Shaping a nanobody against a DUF6974 domain

The target is a DUF6974 domain-containing protein from Pseudomonadota: MSQLINYTTVAFTNEFVMNDFIKHCDDTSKVWGPAMKKRGLTRWVLTRIWNKGETFKVGILFEYDSKEAFEANMQYLAESFSNLPKTKELMMMAKVEGNRGITVLEV

The binder is a nanobody, and it starts out as: QVQLVESGGGLVQAGDSLRLSCAASGRTSSIGISAWFRQAPGKEREFVAAILKSGGSTYYADSVRGRFTISKDNAKNTVNLRMNSLKSEDTAIYYCAALVPLGFTPDGGWDVKYYWGQGTQVTVSS

Here is the predicted structure of the unmutated complex.
């Protein structure tokens, strides 16, 4: 069965905003992490992108065991983490690019 | 709708301090972020400082960190920028901005409406 993977990048204009976003994810992850895993999230990874020069960018990998898991998690996030005032305000200072793929080849 | 009026600009000497104020009116409860931007002659408008509605977190451009302080007074619906140790490079028109969230985007971001004041001139002579 196809696995769905979300590849999201978040670009900030300021290093301190980026670092505060990372901390905010960490501070709240004990709540949304288990909740998302119950809904079929299989892996979550946040990386600081280091090879793009003077940009302050993170990459976020979301792996789901089905399209239904992705949809359930999008609903959950919209009602929870994404609805937190601090999340909204930090994301207002960011450029977000989200990409969703269905796995067609795995080694 | 949000209306913003800046005040406090002027001509000062290098090393001086100056306090800018931004009075907000209208639907001020919708503001998620209050900010200051500036525009020097021949340059693009640049970010100076921001303060979040929630928790009051503050952020600064590298060029002003440690010298400028953004703060807000919720009772007066004002946002202030205290500028210490001014340099000639700080000469610019300073704009107050209010960022209002319009809605969540499919990519996980937010559409934002910017409201701007008319600007106040700050000139730092050497």
């Amino acid at each position: 069965m196809s696995q769905l993977i979300n590849y999201t990048t978040v670009a900030f204009t300021n290093e301190f905003v980026m670092n505060d976003f990372i901390k905010h994810c960490d501070d709240t992850s004990k709540v949304w992490g288990p909740a998302m895993k119950k809904r079929g999230l299989t892996r979550w990874v946040l990386t600081r992108i280091w090879n793009k020069g003077e940009t302050f960018k993170v990459g976020i990998l979301f792996e789901y065991d089905s399209k239904e898991a992705f949809e359930a998690n999008m609903q959950y996030l919209a009602e929870s983490f994404s609805n937190l005032p601090k999340t909204k305000e930090l994301m207002m200072m960011a450029k977000v690019e989200g990409n969703r793929g269905i796995t067609v080849l795995e080694v | 709708q949000v209306q913003l009026v800046e005040s406090g600009g002027g001509l000062v000497q290098a090393g001086d301090s100056l306090r800018l104020s931004c009075a907000a009116s209208g639907r001020t409860s919708s503001i998620g972020i209050s900010a200051w931007f500036r525009q020097a002659p021949g340059k693009e408008r640049e970010f100076v400082a921001a303060i979040l509605k929630s928790g009051g977190s503050t952020y600064y451009a590298d060029s002003v960190r440690g010298r400028f302080t953004i703060s807000k007074d919720n009772a007066k619906n004002t946002v202030n920028l205290r500028m210490n140790s001014l340099k000639s490079e700080d000469t610019a028109i300073y704009y107050c901005a209010a960022l209002v969230p319009l809605g969540f985007t499919p990519d996980g971001g937010w559409d934002v409406k910017y409201y701007w004041g008319q600007g106040t001139q700050v000139t730092v002579s050497s």

The site is a mostly helical surface around target residues F16, V17, D20, E89, M92 and M93, with a strand carrying V96 to R100 alongside. The binder's CDR1 and CDR2 meet the helices, while CDR3 reaches from them across to the strand. Residues are numbered sequentially along each chain, not by an antibody scheme.

Every structure and binding effect we discuss is calculated, with nothing measured. Each candidate is compared with the reference, the best design up to that point.

We begin in CDR3 with P106->D, and computed binding goes up. The backbone keeps its hydrogen bond to the target's R100, the aspartate adds a salt bridge to that arginine, and the binder's D107 gains a hydrogen bond to the backbone of target G98. This candidate alone cannot tell us whether the new charge or the removal of a rigid proline matters more. It becomes the reference.

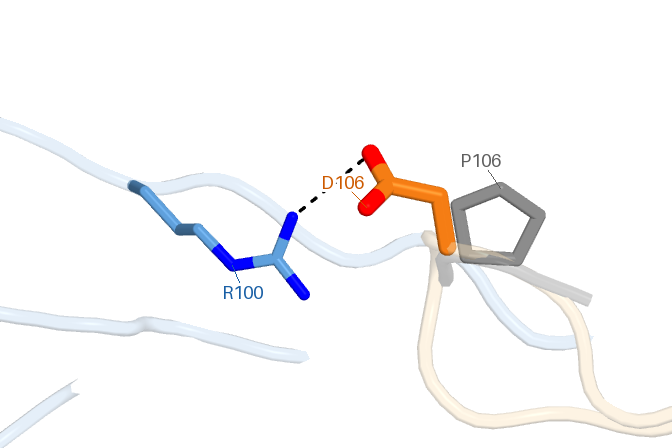
P106->D beside target R100, with the old side chain in gray, the new one in orange and the target in blue. Each close-up shows one of several predicted models, with close polar atoms joined by dashes; the description keeps to bonds found in a majority of the models.

A50->G, in CDR2, is disfavored by the calculation. The alanine only grazes target M93, but with glycine that contact goes, and the binder's L52 also comes off M93. The methyl group may help support the packing here, so alanine stays.

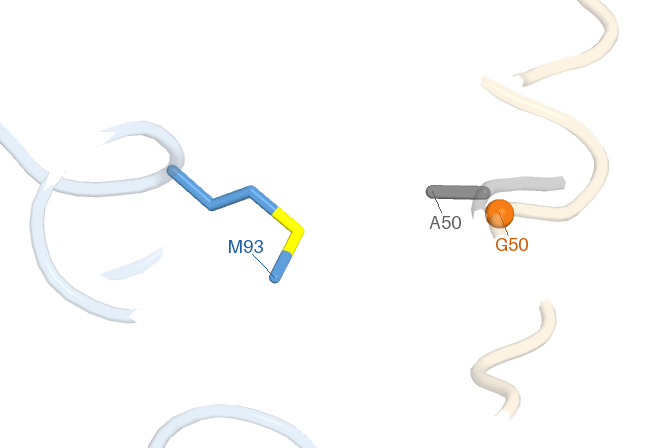
A50->G and target M93.

For G32->S, in CDR1, the predicted effect is positive. Glycine merely brushes target E89 and M92, whereas serine settles against M92, plausibly filling a small gap. We carry S32 forward along with D106.

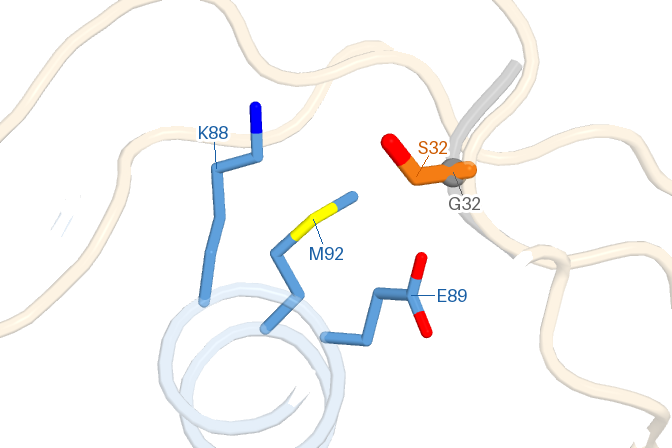
G32->S with target K88, E89 and M92.

With Y59->L, in CDR2, computed binding goes down sharply. The tyrosine lies against target F16, V17, D20 and M93 and hydrogen-bonds to D20. Leucine has neither the broad ring nor the hydroxyl, and the candidate yields no reliable bound structure to inspect. We keep the tyrosine.

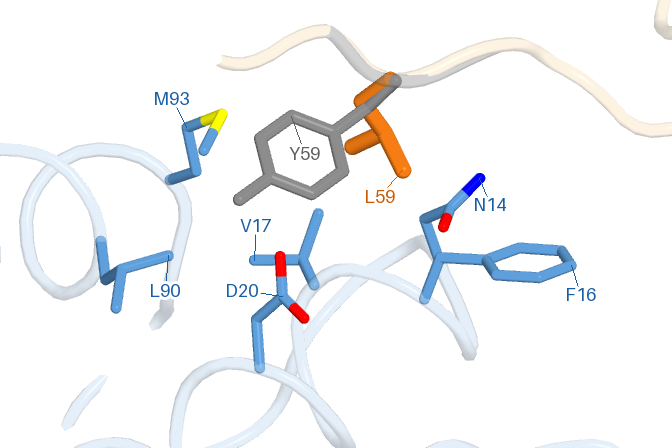
Y59->L, laid onto the reference pose, with target N14, F16, V17, D20, L90 and M93.

G55->D, also in CDR2, is favored by the calculation. Where glycine made no lasting contact, aspartate rests on target K86 and forms a salt bridge with it. Its binder neighbors join in: L52 packs against K86, S57 hydrogen-bonds to it, and the backbone of K53 bonds to target E89. An acid facing the lysine seems to draw the whole loop in. D55 joins the reference.

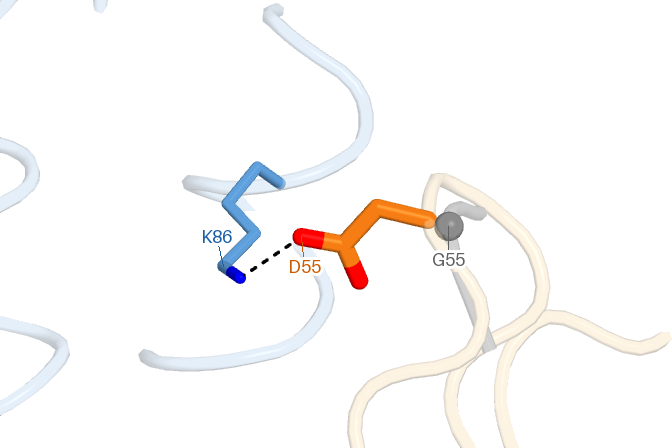
G55->D and target K86.

Next door, S54->Q has a negative predicted effect. Glutamine keeps the serine's contact with target P85 and its backbone hydrogen bond to E89, but loses the side-chain bond to E89. The binder's K53 loses its backbone bond to E89 as well, which suggests that the longer side chain disturbs the loop. The change is dropped.

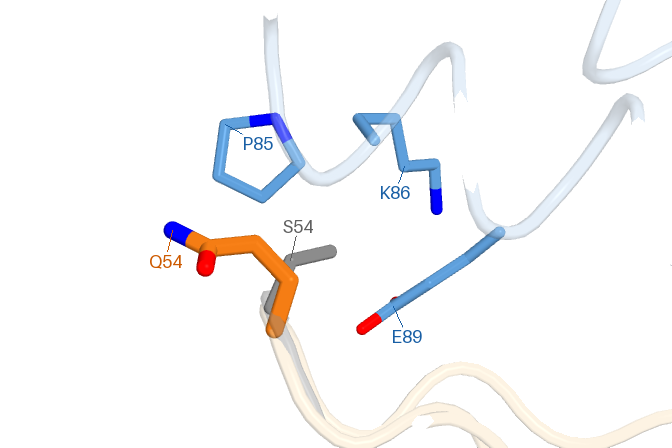
S54->Q with target P85, K86 and E89.

Y59->I is strongly disfavored by the calculation. Isoleucine still reaches target V17 and M93, but gives up F16 and D20, hydrogen bond included. The binder's framework residue F47 now touches M93, while L52 leaves it. Taken with the leucine result, this implies that being hydrophobic is not enough here, though we cannot separate the value of the ring from that of the hydroxyl. Y59 remains.

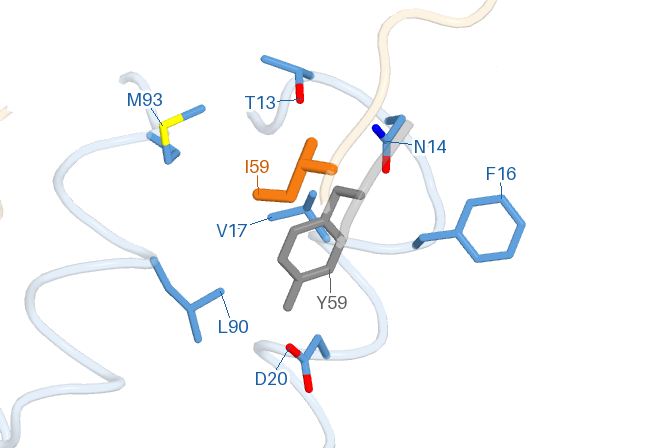
Y59->I with target T13, N14, F16, V17, D20, L90 and M93.

S57->K, in CDR2, leaves computed binding about where it was. The serine's hydrogen bond to target K86 gives way to a salt bridge with target D20, and the binder's F104 picks up target A78. This looks like an even trade, and the reference keeps serine.

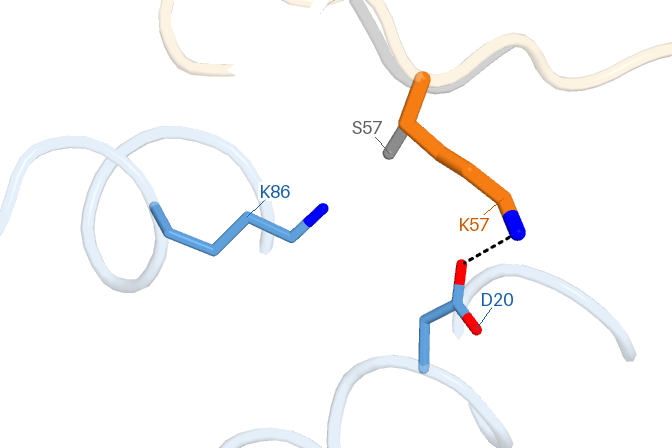
S57->K with target D20 and K86.

The predicted effect of L52->W, in the same loop, is large and negative. Leucine nestles among target K86, E89 and M93, and with tryptophan no dependable docking emerges. The much larger ring probably does not fit, so we stay with leucine.

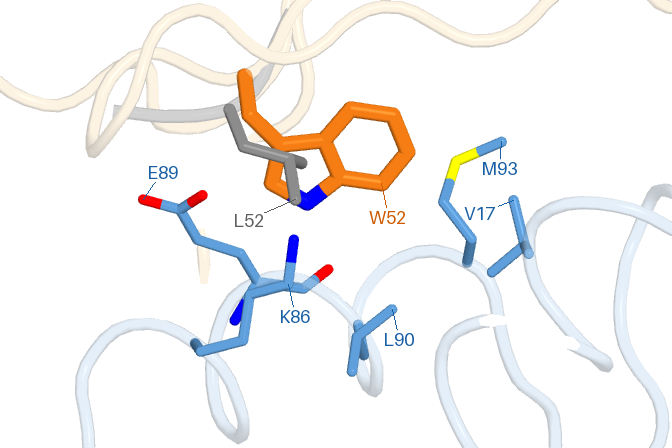
L52->W with target V17, K86, E89, L90 and M93.

Back in CDR3, W110->H is neither favored nor disfavored by the calculation. Like tryptophan, histidine lies against target K88 and M92, and it adds M91. The binder's F104 gains K88 and M91, while D107 loses its hydrogen bond to G98. A smaller ring apparently serves as well, but with no gain the change is not kept.

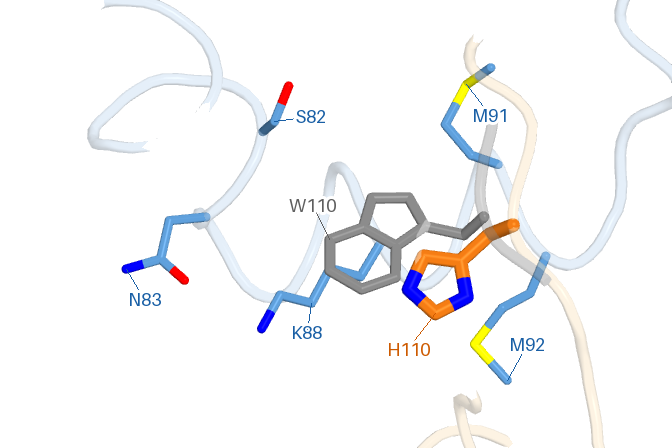
W110->H with target S82, N83, K88, M91 and M92.

Computed binding goes down with G109->V. The glycine sits lightly against target M91 and V96. Valine packs on V96, but the binder's D107 loses its contacts with target E97 and G98, including the hydrogen bond. A branched side chain may crowd this turn of CDR3, and glycine is retained.

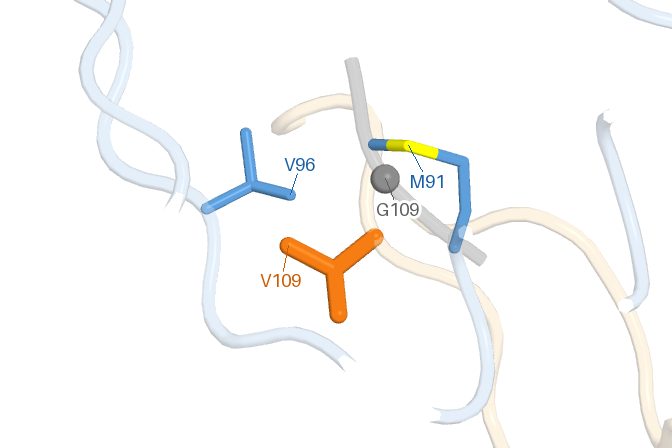
G109->V with target M91 and V96.

D106->K reverses a charge, and the predicted effect is about neutral. The salt bridge to target R100 disappears, while the backbone hydrogen bond survives. If lysine does about as well as aspartate, the earlier gain probably owes more to replacing proline than to pairing charges. D106 stays in the reference.

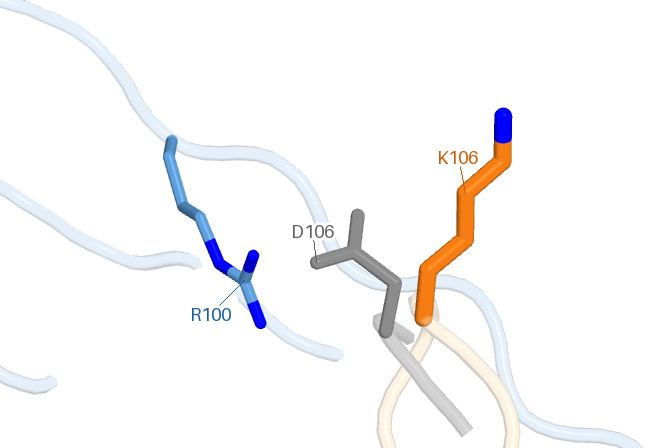
D106->K and target R100.

D55->S is disfavored by the calculation. Serine only skims target E89, and the packing and salt bridge with K86 are gone, along with the contacts that the binder's L52 and S57 made to that lysine. Both glycine and serine fall short of aspartate, so here the charge does seem to matter. We hold on to D55.

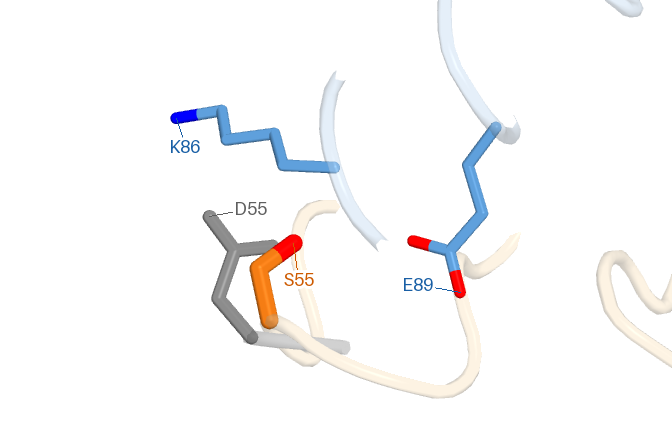
D55->S with target K86 and E89.

L52->D sends computed binding far down, and no trustworthy complex is obtained. Aspartate would replace the leucine's packing on target K86, E89 and M93 with a negative charge beside a glutamate and a methionine, which is likely costly. Leucine stays, and the position appears selective for both size and chemistry.

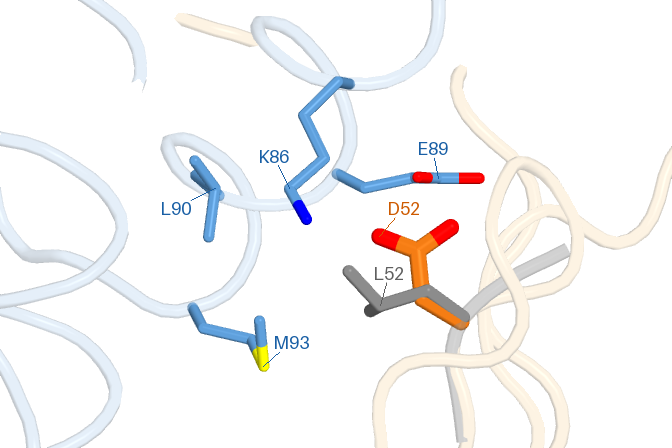
L52->D, laid onto the reference pose, with target K86, E89, L90 and M93.

For S54->A, computed binding is essentially unchanged. Alanine loses the side-chain hydrogen bond to target E89, but keeps the backbone bond and the contact with P85. It also touches K86, and the binder's S32 gains E89. The hydroxyl thus looks dispensable, and glutamine's trouble was more likely its size. The reference is unchanged.

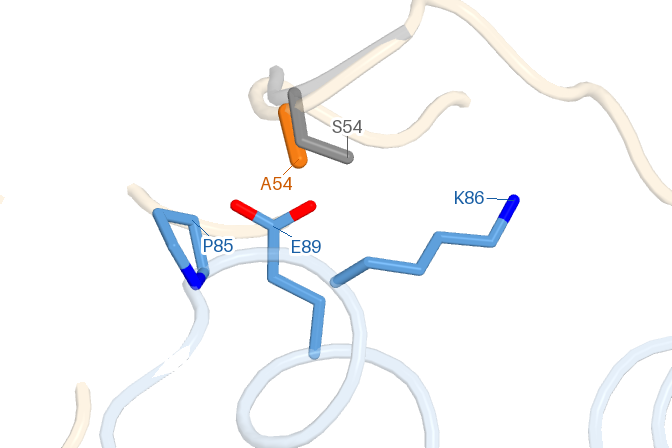
S54->A with target P85, K86 and E89.

The calculation shows no real preference over S32->A. Alanine leans on target M92 just as serine does, so the advantage over glycine probably comes from having a small side chain at all. Serine is kept.

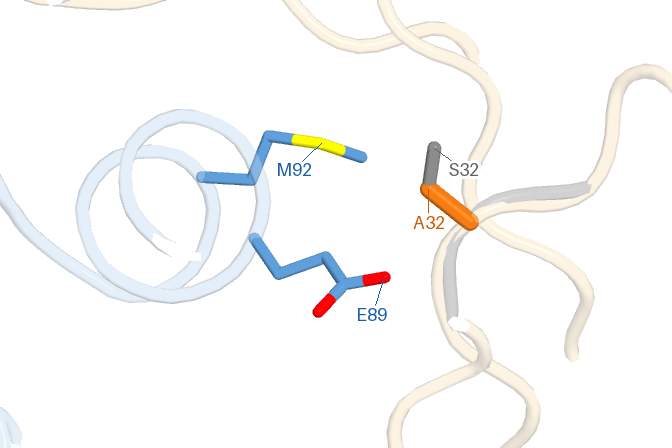
S32->A with target E89 and M92.

G109->Q has no clear predicted effect. Glutamine exchanges the glycine's faint contacts for hydrogen bonds to the backbone of target A94 and V96, and the binder's W110 gains M91. Meanwhile, binder D107 loses E97 and its bond to G98, and L52 loses M93. The new hydrogen bonds, which a valine side chain cannot make, may offset those losses. We leave glycine in place.

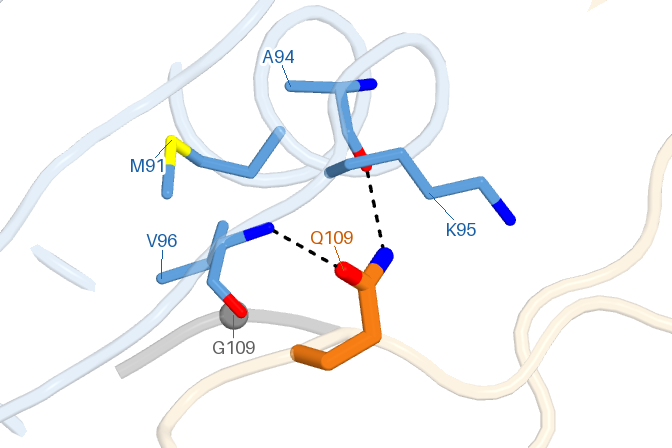
G109->Q with target M91, A94, K95 and V96.

With K53->R, in CDR2, computed binding holds steady. Either residue bonds to target E89 through its backbone, so swapping one long basic side chain for another plausibly matters little. Lysine stays.

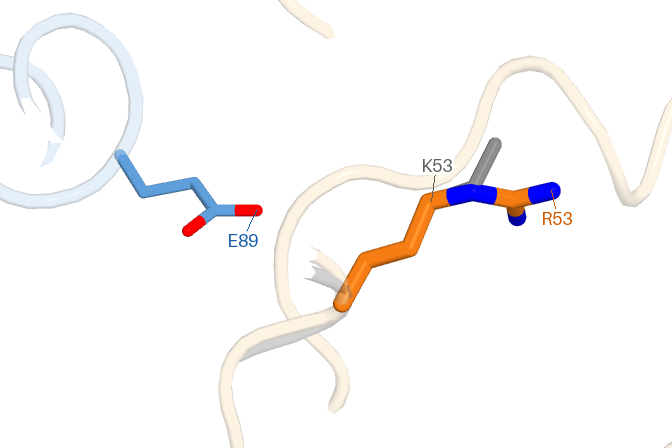
K53->R and target E89.

G108->D, in CDR3, also comes out level in the calculation. Glycine hardly reaches target M91 and V96, whereas aspartate hydrogen-bonds to T8 and forms a salt bridge with R100. However, the binder's D106 loses its own bridge to R100, F104 leaves target S82, and D107 exchanges packing on G98 for a bond between their backbones. Contacts seem to be redistributed with no net benefit, and the change is not adopted.

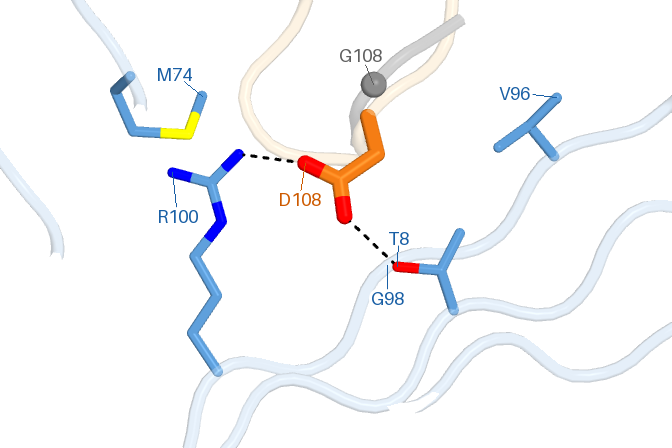
G108->D with target T8, M74, V96, G98 and R100.

The best design overall combines G32->S, G55->D and P106->D. Its predicted binding is far better than at the start, and its interface is modelled with confidence.

Here is its sequence: QVQLVESGGGLVQAGDSLRLSCAASGRTSSISISAWFRQAPGKEREFVAAILKSDGSTYYADSVRGRFTISKDNAKNTVNLRMNSLKSEDTAIYYCAALVPLGFTDDGGWDVKYYWGQGTQVTVSS

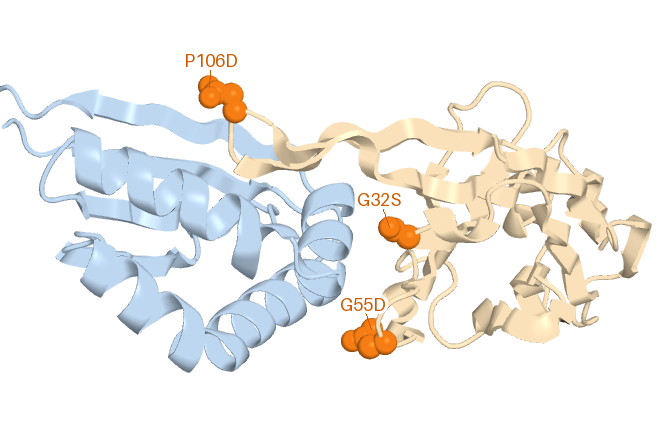
The whole final complex, with the target in pale blue, the binder in pale orange and the side chains that differ from the start as orange spheres.

So what does this target want? The predictions put the greatest demands on CDR2. They favor tyrosine at binder position 59, spanning the target's F16, V17 and M93 and bonding to D20, and leucine at 52, fitted among K86, E89 and M93. They also favor aspartate at 55 facing K86, alanine over glycine at 50, and a small residue at 54.

Around target M92, the predictions favor serine or alanine at binder position 32 and accept tryptophan or histidine at 110. The binder's I33, P101 and V112 also pack there, and D107 lies along the strand, but none of these was varied. At 106, either aspartate or lysine serves in place of proline.

The calculations argue against leucine or isoleucine at 59, bulk or an acid at 52, a long side chain at 54, loss of the acid at 55, and valine at 109. New salt bridges from 57 or 108 bring no predicted gain, so judge each added contact together with what the rest of the loop gives up.